# Tuning a nanobody against a DUF1905 domain-containing protein

The target is a bacterial DUF1905 domain-containing protein, and the binder is a nanobody.

Target sequence: MHFTAQIIRQGSRTFLVLPKEVADRWGEKPHHYVAGTIHARPIRGRTEVQGEQYILPLGATWLRDNDIQAGMNVECVLSLESPVIEELAHDIASAIEAEPQAKAFFEEIAPFYRKNYLRWIEDAKRPETRAKRIAEVVQLLKERRRQR

Starting nanobody: QVQLQESGGGLVQAGGSLRLSCAASERTLSDYAVGWFRQGPGKEREFAAAISRDGDSTYYADSVKGRFTISRDNDKNTVYLQMNSLKPDDTAVYYCAANDLDISWGDDPDFHQFYWGQGTQVTVSS

In silico complex, binder last:
């Protein structure tokens, strides 16, 4: 998603507001994990709800280190951060999607935890071990556990 | 740029205690939420504990809850991790991380708005 946004300061918080069309594309969630660039600078962040809008909070240190100031209009190139379910190997994606609670939690946790689970599955050498690890991860997700 | 230095690691017997410190230079740590992450041998880095900027909220991974206590002393520009009832599974390199956003214990350690220390080794012998 490409858009322009203004960097807004309110008290101790600095953030940008997501355009409605961007928020509608990503869906209604308490948070979105996003990655890309702001002012051509790499960023990974997490959106939150403020009133009827989604905002992307930005740290004062990160802004300073990247020469970005409140009041600036900046170009944003942001997407939902990988891994997302449609990017997964078919056997992993199918197993998670078959369990609605596991799917919901996989999408809720930070990409860090998603990557850890996927890496553990992919480290299996044998198909039997891989299948066992997929089943274990699905069960952990159903239990709302973000790490083994 | 905030620069973090962990200290207080070492060798301890199972059941023992250690207190880790995370000190900041060049910035006031009270402007940051602070977390501790750890990486055991052959494992991925995992979340252990976090504390909000004002210290009012703390968060713990299930594996350490009840045994570890995070605290901050903003006058000393330092965050502490008190680790009690240590187990061999607690053996890891412990990293502190600062985030000038409010806390999320689930955030990614490669998050560009997180700033990391170099780590301190904790080894728990049986």
């Amino acid at each position: 998603m490409h858009f322009t946004a203004q960097i807004i300061r309110q008290g101790s918080r600095t953030f940008l507001v997501l355009p409605k069309e961007v928020a509608d594309r990503w869906g209604e969630k308490p948070h979105h994990y996003v990655a890309g660039t702001i002012h051509a600078r790499p960023i990974r962040g997490r959106t939150e709800v403020q009133g009827e809008q989604y905002i992307l909070p930005l740290g004062a240190t990160w802004l300073r280190d990247n020469d970005i100031q409140a009041g600036m209009n900046v170009e944003c190139v942001l997407s939902l951060e990988s891994p997302v379910i449609e990017e997964l190997a078919h056997d992993i994606a199918s197993a998670i999607e078959a369990e609605p609670q596991a799917k919901a939690f996989f999408e809720e946790i930070a990409p860090f935890y998603r990557k850890n689970y996927l890496r553990w599955i992919e480290d299996a050498k044998r198909p039997e071990t891989r299948a066992k690890r997929i089943a274990e991860v699905v069960q952990l997700l159903k239990e709302r556990r973000r790490q083994r | 740029q905030v620069q973090l230095q962990e200290s207080g690691g070492g060798l301890v017997q199972a059941g023992g205690s250690l207190r880790l410190s995370c000190a900041a230079s060049e910035r006031t740590l009270s402007d940051y939420a602070v977390g501790w992450f750890r990486q055991g041998p052959g494992k991925e880095r995992e979340f252990a504990a976090a504390i909000s900027r004002d210290g009012d909220s703390t968060y713990y991974a299930d594996s350490v809850k009840g045994r570890f206590t995070i605290s901050r002393d903003n006058d000393k520009n330092t965050v502490y991790l008190q680790m009690n009832s240590l187990k061999p599974d607690d053996t890891a390199v412990y990293y502190c991380a600062a985030n000038d956003l409010d806390i999320s214990w689930g955030d990614d350690p490669d998050f560009h708005q997180f700033y990391w220390g170099q780590g301190t080794q904790v080894t728990v012998s049986s």

All structures here are computed, and each verdict on binding reflects how a structure prediction model rates that variant's interface; nothing has been measured. Residues are numbered sequentially along each chain.

## CDR3 along the target's I43 and R44

The starting design is the current lead. The first candidate carries D100N + D110Y + F111N + H112V, all in CDR3. D100 hydrogen-bonds to the target's T61 and to the backbone of A60 and T61, while D110 reaches R44 through its own backbone. F111 lies against R44 and G45, and H112 touches I43 and bonds to the backbone of P42. The calculation strongly disfavors this combination, and the lead stays. No reliable placement emerges for the new side chains. One likely factor is that N111 lacks the aromatic ring F111 sets against the strand.

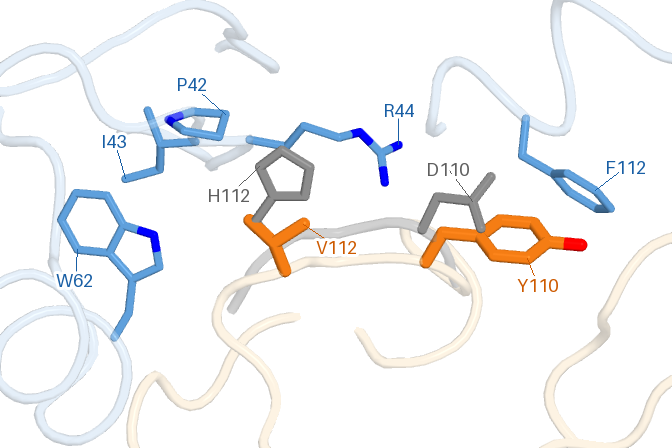
Close-up of H112V and D110Y, with the old side chains gray, the new ones orange and the target's P42, I43, R44, W62 and F112 blue. Only one of the repeated predictions is pictured each time, with dashes for its possible hydrogen bonds; the description keeps to bonds found in a majority of the models.

The next candidate keeps D100 and F111 and pairs D110Y with H112S. The contacts at stake are the backbone bond from D110 to the target's R44, and H112's hold on P42 and I43. This pair is also disfavored by the calculation, so the lead is unchanged. The new contacts cannot be read with confidence. Serine is much smaller than histidine and probably covers less of I43, though the share owed to D110Y remains unknown.

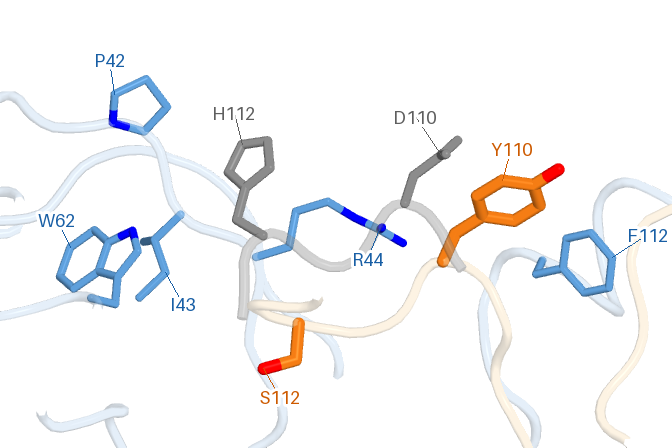
Close-up of D110Y and H112S beside the target's P42, I43, R44, W62 and F112.

## The T61 contact and neighboring CDR3 positions

Y32Q + P109F joins a CDR1 mutation to one in CDR3. Y32 rests on the target's helical T61 and hydrogen-bonds to it; P109 sits against F112 on another helix. The candidate is disfavored by the calculation and is not carried forward. Neither new residue is placed dependably. Glutamine is polar but has no aromatic ring, which may weaken the contact with T61.

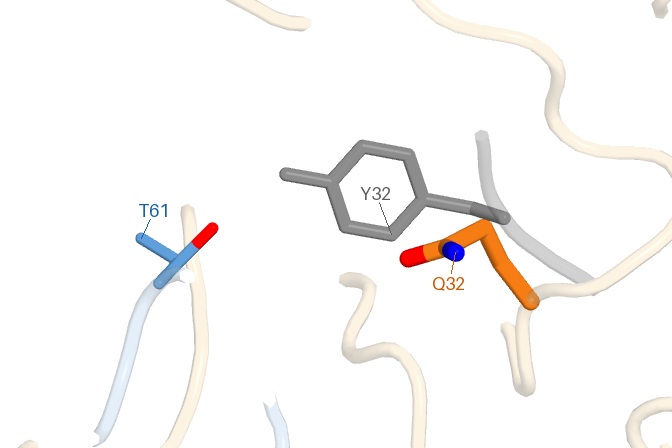
Close-up of Y32Q beside the target's T61.

Another candidate combines S57G in CDR2 with G106L + H112E + F114L in CDR3. S57 and F114 have no steady contact with the target, G106 only grazes Y113 and R146, and H112 holds I43 and the backbone of P42. The calculation neither favors nor disfavors the change, and the current lead is retained. The binder shifts in its modelled pose. E112 still covers I43, now also meets R44, and bonds to the backbone of R44; L106 loses its slight contact. Elsewhere, the binder's W105 reaches G45 and its D107 forms a salt bridge with R146. These gains may simply offset what the shift gives up.

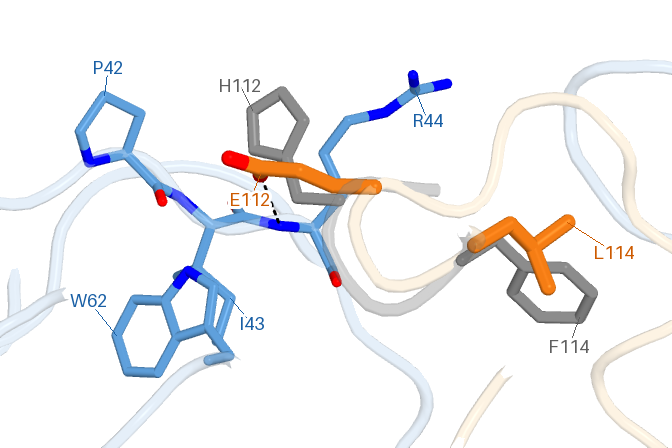
Close-up of H112E and F114L beside the target's P42, I43, R44 and W62.

Y32N + S104W returns to the tyrosine on the target's T61 and adds a large aromatic residue at S104, which has only a slight contact with R46. The pair is disfavored by the calculation, leaving the lead in place. The model does not settle where N32 and W104 go. Asparagine, like glutamine, lacks the ring of Y32, a plausible part of the cost.

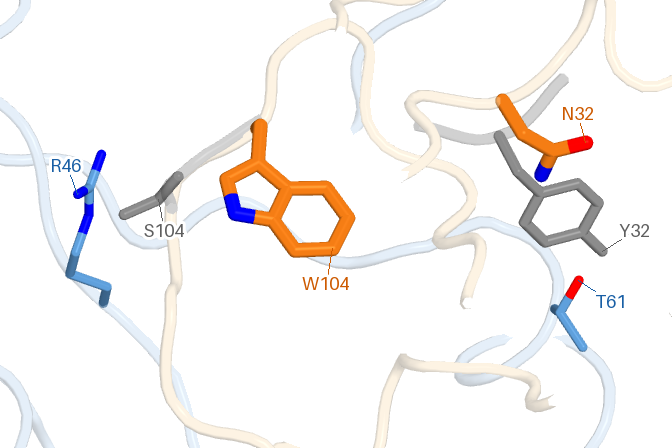
Close-up of Y32N and S104W beside the target's R46 and T61.

## CDR3 positions 108 and 111, and the T61 helix

D108Y + F111Y changes two CDR3 residues near the target's R44. D108 forms a salt bridge with R44 and touches F112, but also lies close to E81, which has the same charge. F111 covers R44 and G45. The calculation disfavors this candidate, and the current lead remains. With no trustworthy contacts for either tyrosine, the clearest suspect is the lost negative charge at 108, which had paired with R44.

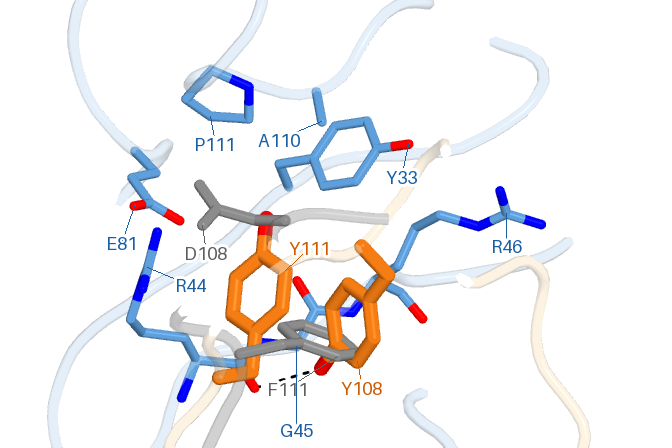
Close-up of D108Y and F111Y beside the target's Y33, R44, G45, R46, E81, A110 and P111.

R27D + D100V + G106Y + Y115M spans CDR1 and CDR3. R27 stands near the target's R64, a like charge. D100 makes its hydrogen bonds to A60 and T61 and also touches G59; G106 grazes Y113 and R146; Y115 rests on T61. This combination is strongly disfavored by the calculation and is set aside. The new contacts are unresolved. Valine cannot form the side-chain hydrogen bonds of D100, which probably hurts, even if R27D removes a like-charge pairing.

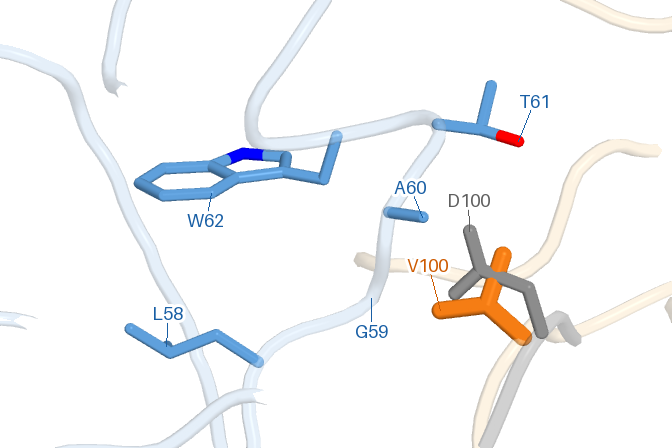
Close-up of D100V, laid onto the earlier design's pose, beside the target's L58, G59, A60, T61 and W62.

S104D + F111Y brings the tyrosine at 111 back with a different partner. S104 just reaches the target's R46, and F111 lies on R44 and G45. This candidate is favored by the calculation and becomes the current lead. D104 still has only a slight contact with R46. Y111 now touches Y33, R44, G45, E81 and P111, and hydrogen-bonds to R44 and E81. The pose shifts: the binder's Q1 and G106 gain backbone hydrogen bonds to D65 and R146, and its D110 forms a salt bridge with R44, while E44 loses its contacts with N116 and R119. The hydroxyl that phenylalanine lacks likely helps.

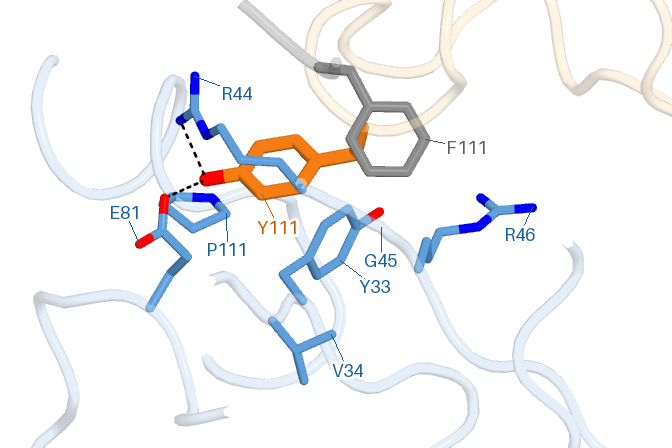
Close-up of F111Y beside the target's Y33, V34, R44, G45, R46, E81 and P111.

## The patch around R44 and R46

I103V + G106E + D110S + H112Y acts on the new lead. I103 has no steady contact with the target. G106 bonds through its backbone to Y113 and R146, D110 forms its salt bridge with R44, and H112 lies against R46. The calculation favors the combination, which becomes the current lead. V103 remains without a steady contact, and E106 keeps only a light touch on Y113. S110 replaces the salt bridge with a hydrogen bond to R44, and Y112 both covers R46 and hydrogen-bonds to it. The added bond from Y112 may contribute, but four mutations share the result.

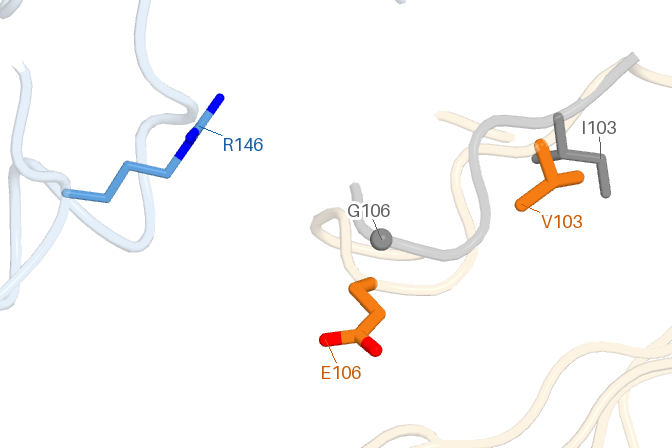
Close-up of G106E and I103V beside the target's R146.

R27K + Y112L keeps the positive charge near the target's R64 and replaces the tyrosine that covers and hydrogen-bonds to R46. The calculation strongly disfavors it, and the lead holds. Neither side chain has a firm predicted position. Leucine cannot hydrogen-bond through its side chain, so the bond to R46 would be lost.

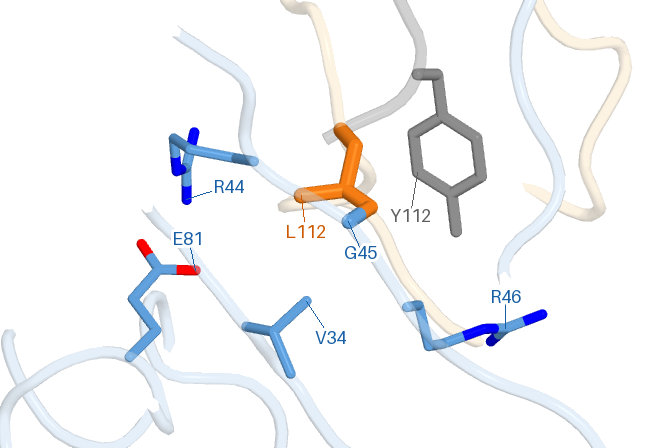
Close-up of Y112L beside the target's V34, R44, G45, R46 and E81.

V103I + S110N + Y111G + Y112N alters four CDR3 residues. V103 has no steady contact, S110 hydrogen-bonds to the target's R44, Y111 spans Y33, R44, G45, E81 and P111, and Y112 holds R46. The candidate is strongly disfavored by the calculation and is not adopted. Its contacts are too uncertain to describe. Two aromatic rings disappear at once, probably stripping away much of the contact surface.

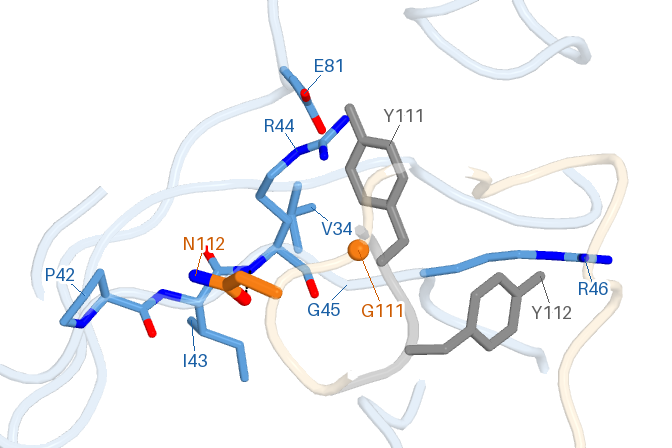
Close-up of Y111G and Y112N beside the target's V34, P42, I43, R44, G45, R46 and E81.

D104S + Y111F restores the starting residues at both positions. D104 has only its slight contact with the target's R46, whereas Y111 carries hydrogen bonds to R44 and E81 besides its broad contact surface. Strongly disfavored by the calculation, the pair leaves the current lead standing. No new contacts can be assigned. Phenylalanine retains the ring but not the hydroxyl, so losing those two bonds is a reasonable explanation, with D104S as a possible contributor.

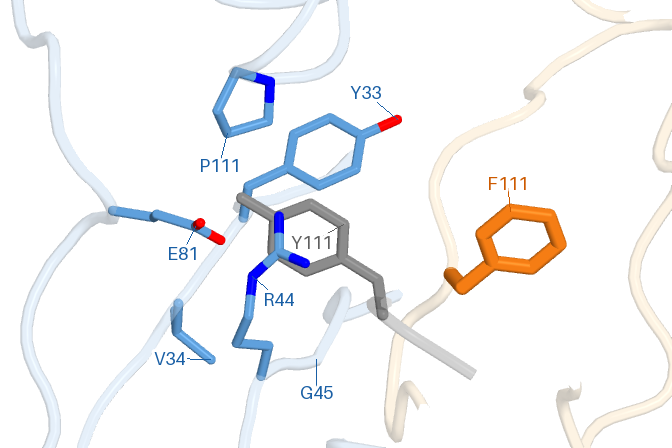
Close-up of Y111F beside the target's Y33, V34, R44, G45, E81 and P111.

## CDR3 positions 110 to 113 and their surroundings

S30I + V103F + Y111D + Q113N mixes quiet positions with busy ones. S30 in CDR1 and V103 have no steady target contact. Y111 bridges R44 and E81, while Q113 touches I43 and W62 and hydrogen-bonds to the backbone of P57 and G59. The calculation strongly disfavors the set, and the lead is kept. The new side chains have no dependable placement. D111 would bring a negative charge toward E81, which may be unfavorable, and it lacks tyrosine's ring.

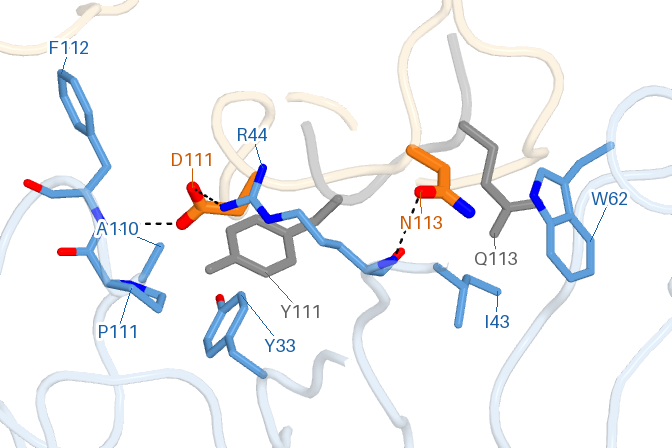
Close-up of Y111D and Q113N beside the target's Y33, I43, R44, W62, A110, P111 and F112.

S57G + D104S + Y111N + Y112K removes both neighboring tyrosines. S57 makes no steady contact and D104 barely reaches the target's R46; Y111 and Y112 hold R44, E81 and R46. This candidate is strongly disfavored by the calculation, so nothing is carried forward. The predicted contacts are again unclear. K112 would place a positive charge near the arginine at R46, a probable source of repulsion.

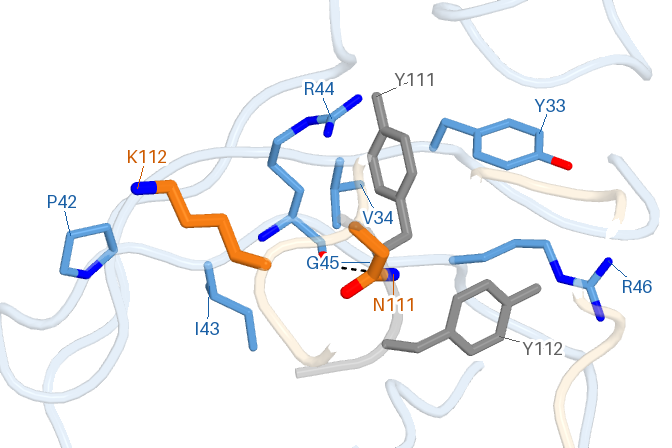
Close-up of Y111N and Y112K beside the target's Y33, V34, P42, I43, R44, G45 and R46.

D104E + S110V leaves both tyrosines intact. D104 has its slight contact with the target's R46, and S110 hydrogen-bonds to R44. Even so, the calculation strongly disfavors the pair, and the current lead stays. No confident contacts replace the old ones. Glutamate preserves the charge at 104, but valine cannot make the side-chain hydrogen bond to R44, a likely weakness.

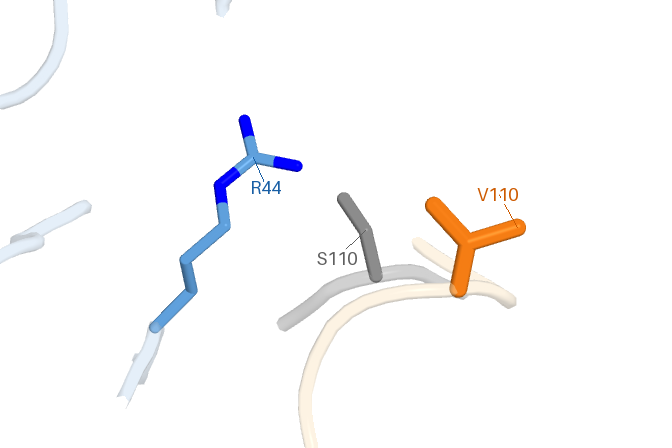
Close-up of S110V, laid onto the earlier design's pose, beside the target's R44.

R27D + Y32N + L101F + Y111W touches both CDR1 and CDR3. R27 lies near the like-charged R64 of the target, Y32 holds T61, L101 sits against P57, L58 and G59, and Y111 spans the R44 and E81 region. The combination is strongly disfavored by the calculation, and the lead is unchanged. None of the four new residues has a reliable predicted contact. Tryptophan is aromatic but bulkier than tyrosine and has no hydroxyl, so it may not substitute well at 111.

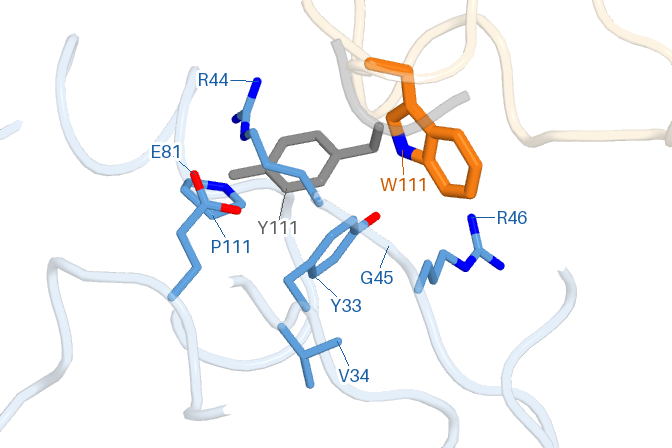
Close-up of Y111W beside the target's Y33, V34, R44, G45, R46, E81 and P111.

The overall best is therefore the candidate that added I103V + G106E + D110S + H112Y to S104D + F111Y. The calculation strongly favors it over the starting design, with moderate confidence in its interface.

Final nanobody: QVQLQESGGGLVQAGGSLRLSCAASERTLSDYAVGWFRQGPGKEREFAAAISRDGDSTYYADSVKGRFTISRDNDKNTVYLQMNSLKPDDTAVYYCAANDLDVDWEDDPSYYQFYWGQGTQVTVSS

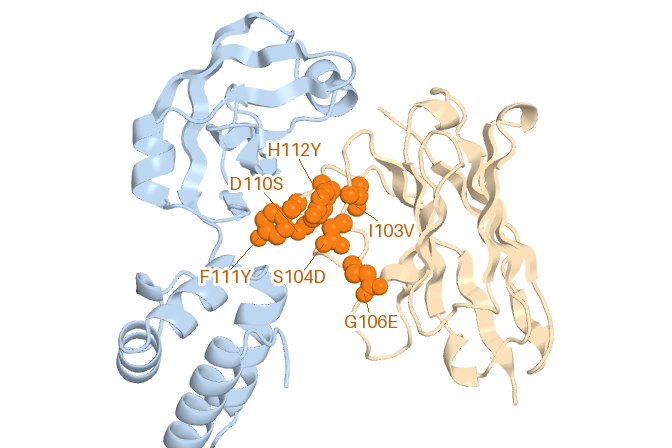
The whole final complex, with the target pale blue, the binder pale orange and the side chains that differ from the start shown as orange spheres.

## What this target wants from a binder

The predictions favor a CDR3 that meets the target's arginine-rich strand with aromatic and polar side chains. At binder position 111, tyrosine combines a ring with a hydroxyl and reaches both R44 and E81. Glycine, asparagine, aspartate, phenylalanine and tryptophan all occur there in disfavored combinations. Yet tyrosine also fails alongside D108Y, so it is not sufficient by itself.

At 112, the predictions favor tyrosine against R46; leucine, asparagine and lysine all appear in strongly disfavored candidates. At 110, a small polar serine suits R44 in the best design, while valine and asparagine fare badly in company with other changes.

Around the T61 helix, the favored pattern keeps Y32 for its ring and hydrogen bond, and D100 for its side-chain hydrogen bonds. L101 supplies a nonpolar contact to P57, L58 and G59, Q113 a polar link to the backbone of P57 and G59, and Y115 further contact with T61. Their replacements were tried only within larger combinations, so their individual weight is uncertain.

What to avoid, on these predictions, is stripping the rings from 111 and 112, adding positive charge beside R46, or giving up hydrogen bonds at 100 and 110. The value of D104, V103 and E106 is less clear, since their contacts are slight or absent. R27 is also unresolved: it faces a like charge, but neither aspartate nor lysine was tested alone. Every candidate joined at least two mutations, so these lessons describe patterns rather than isolated effects.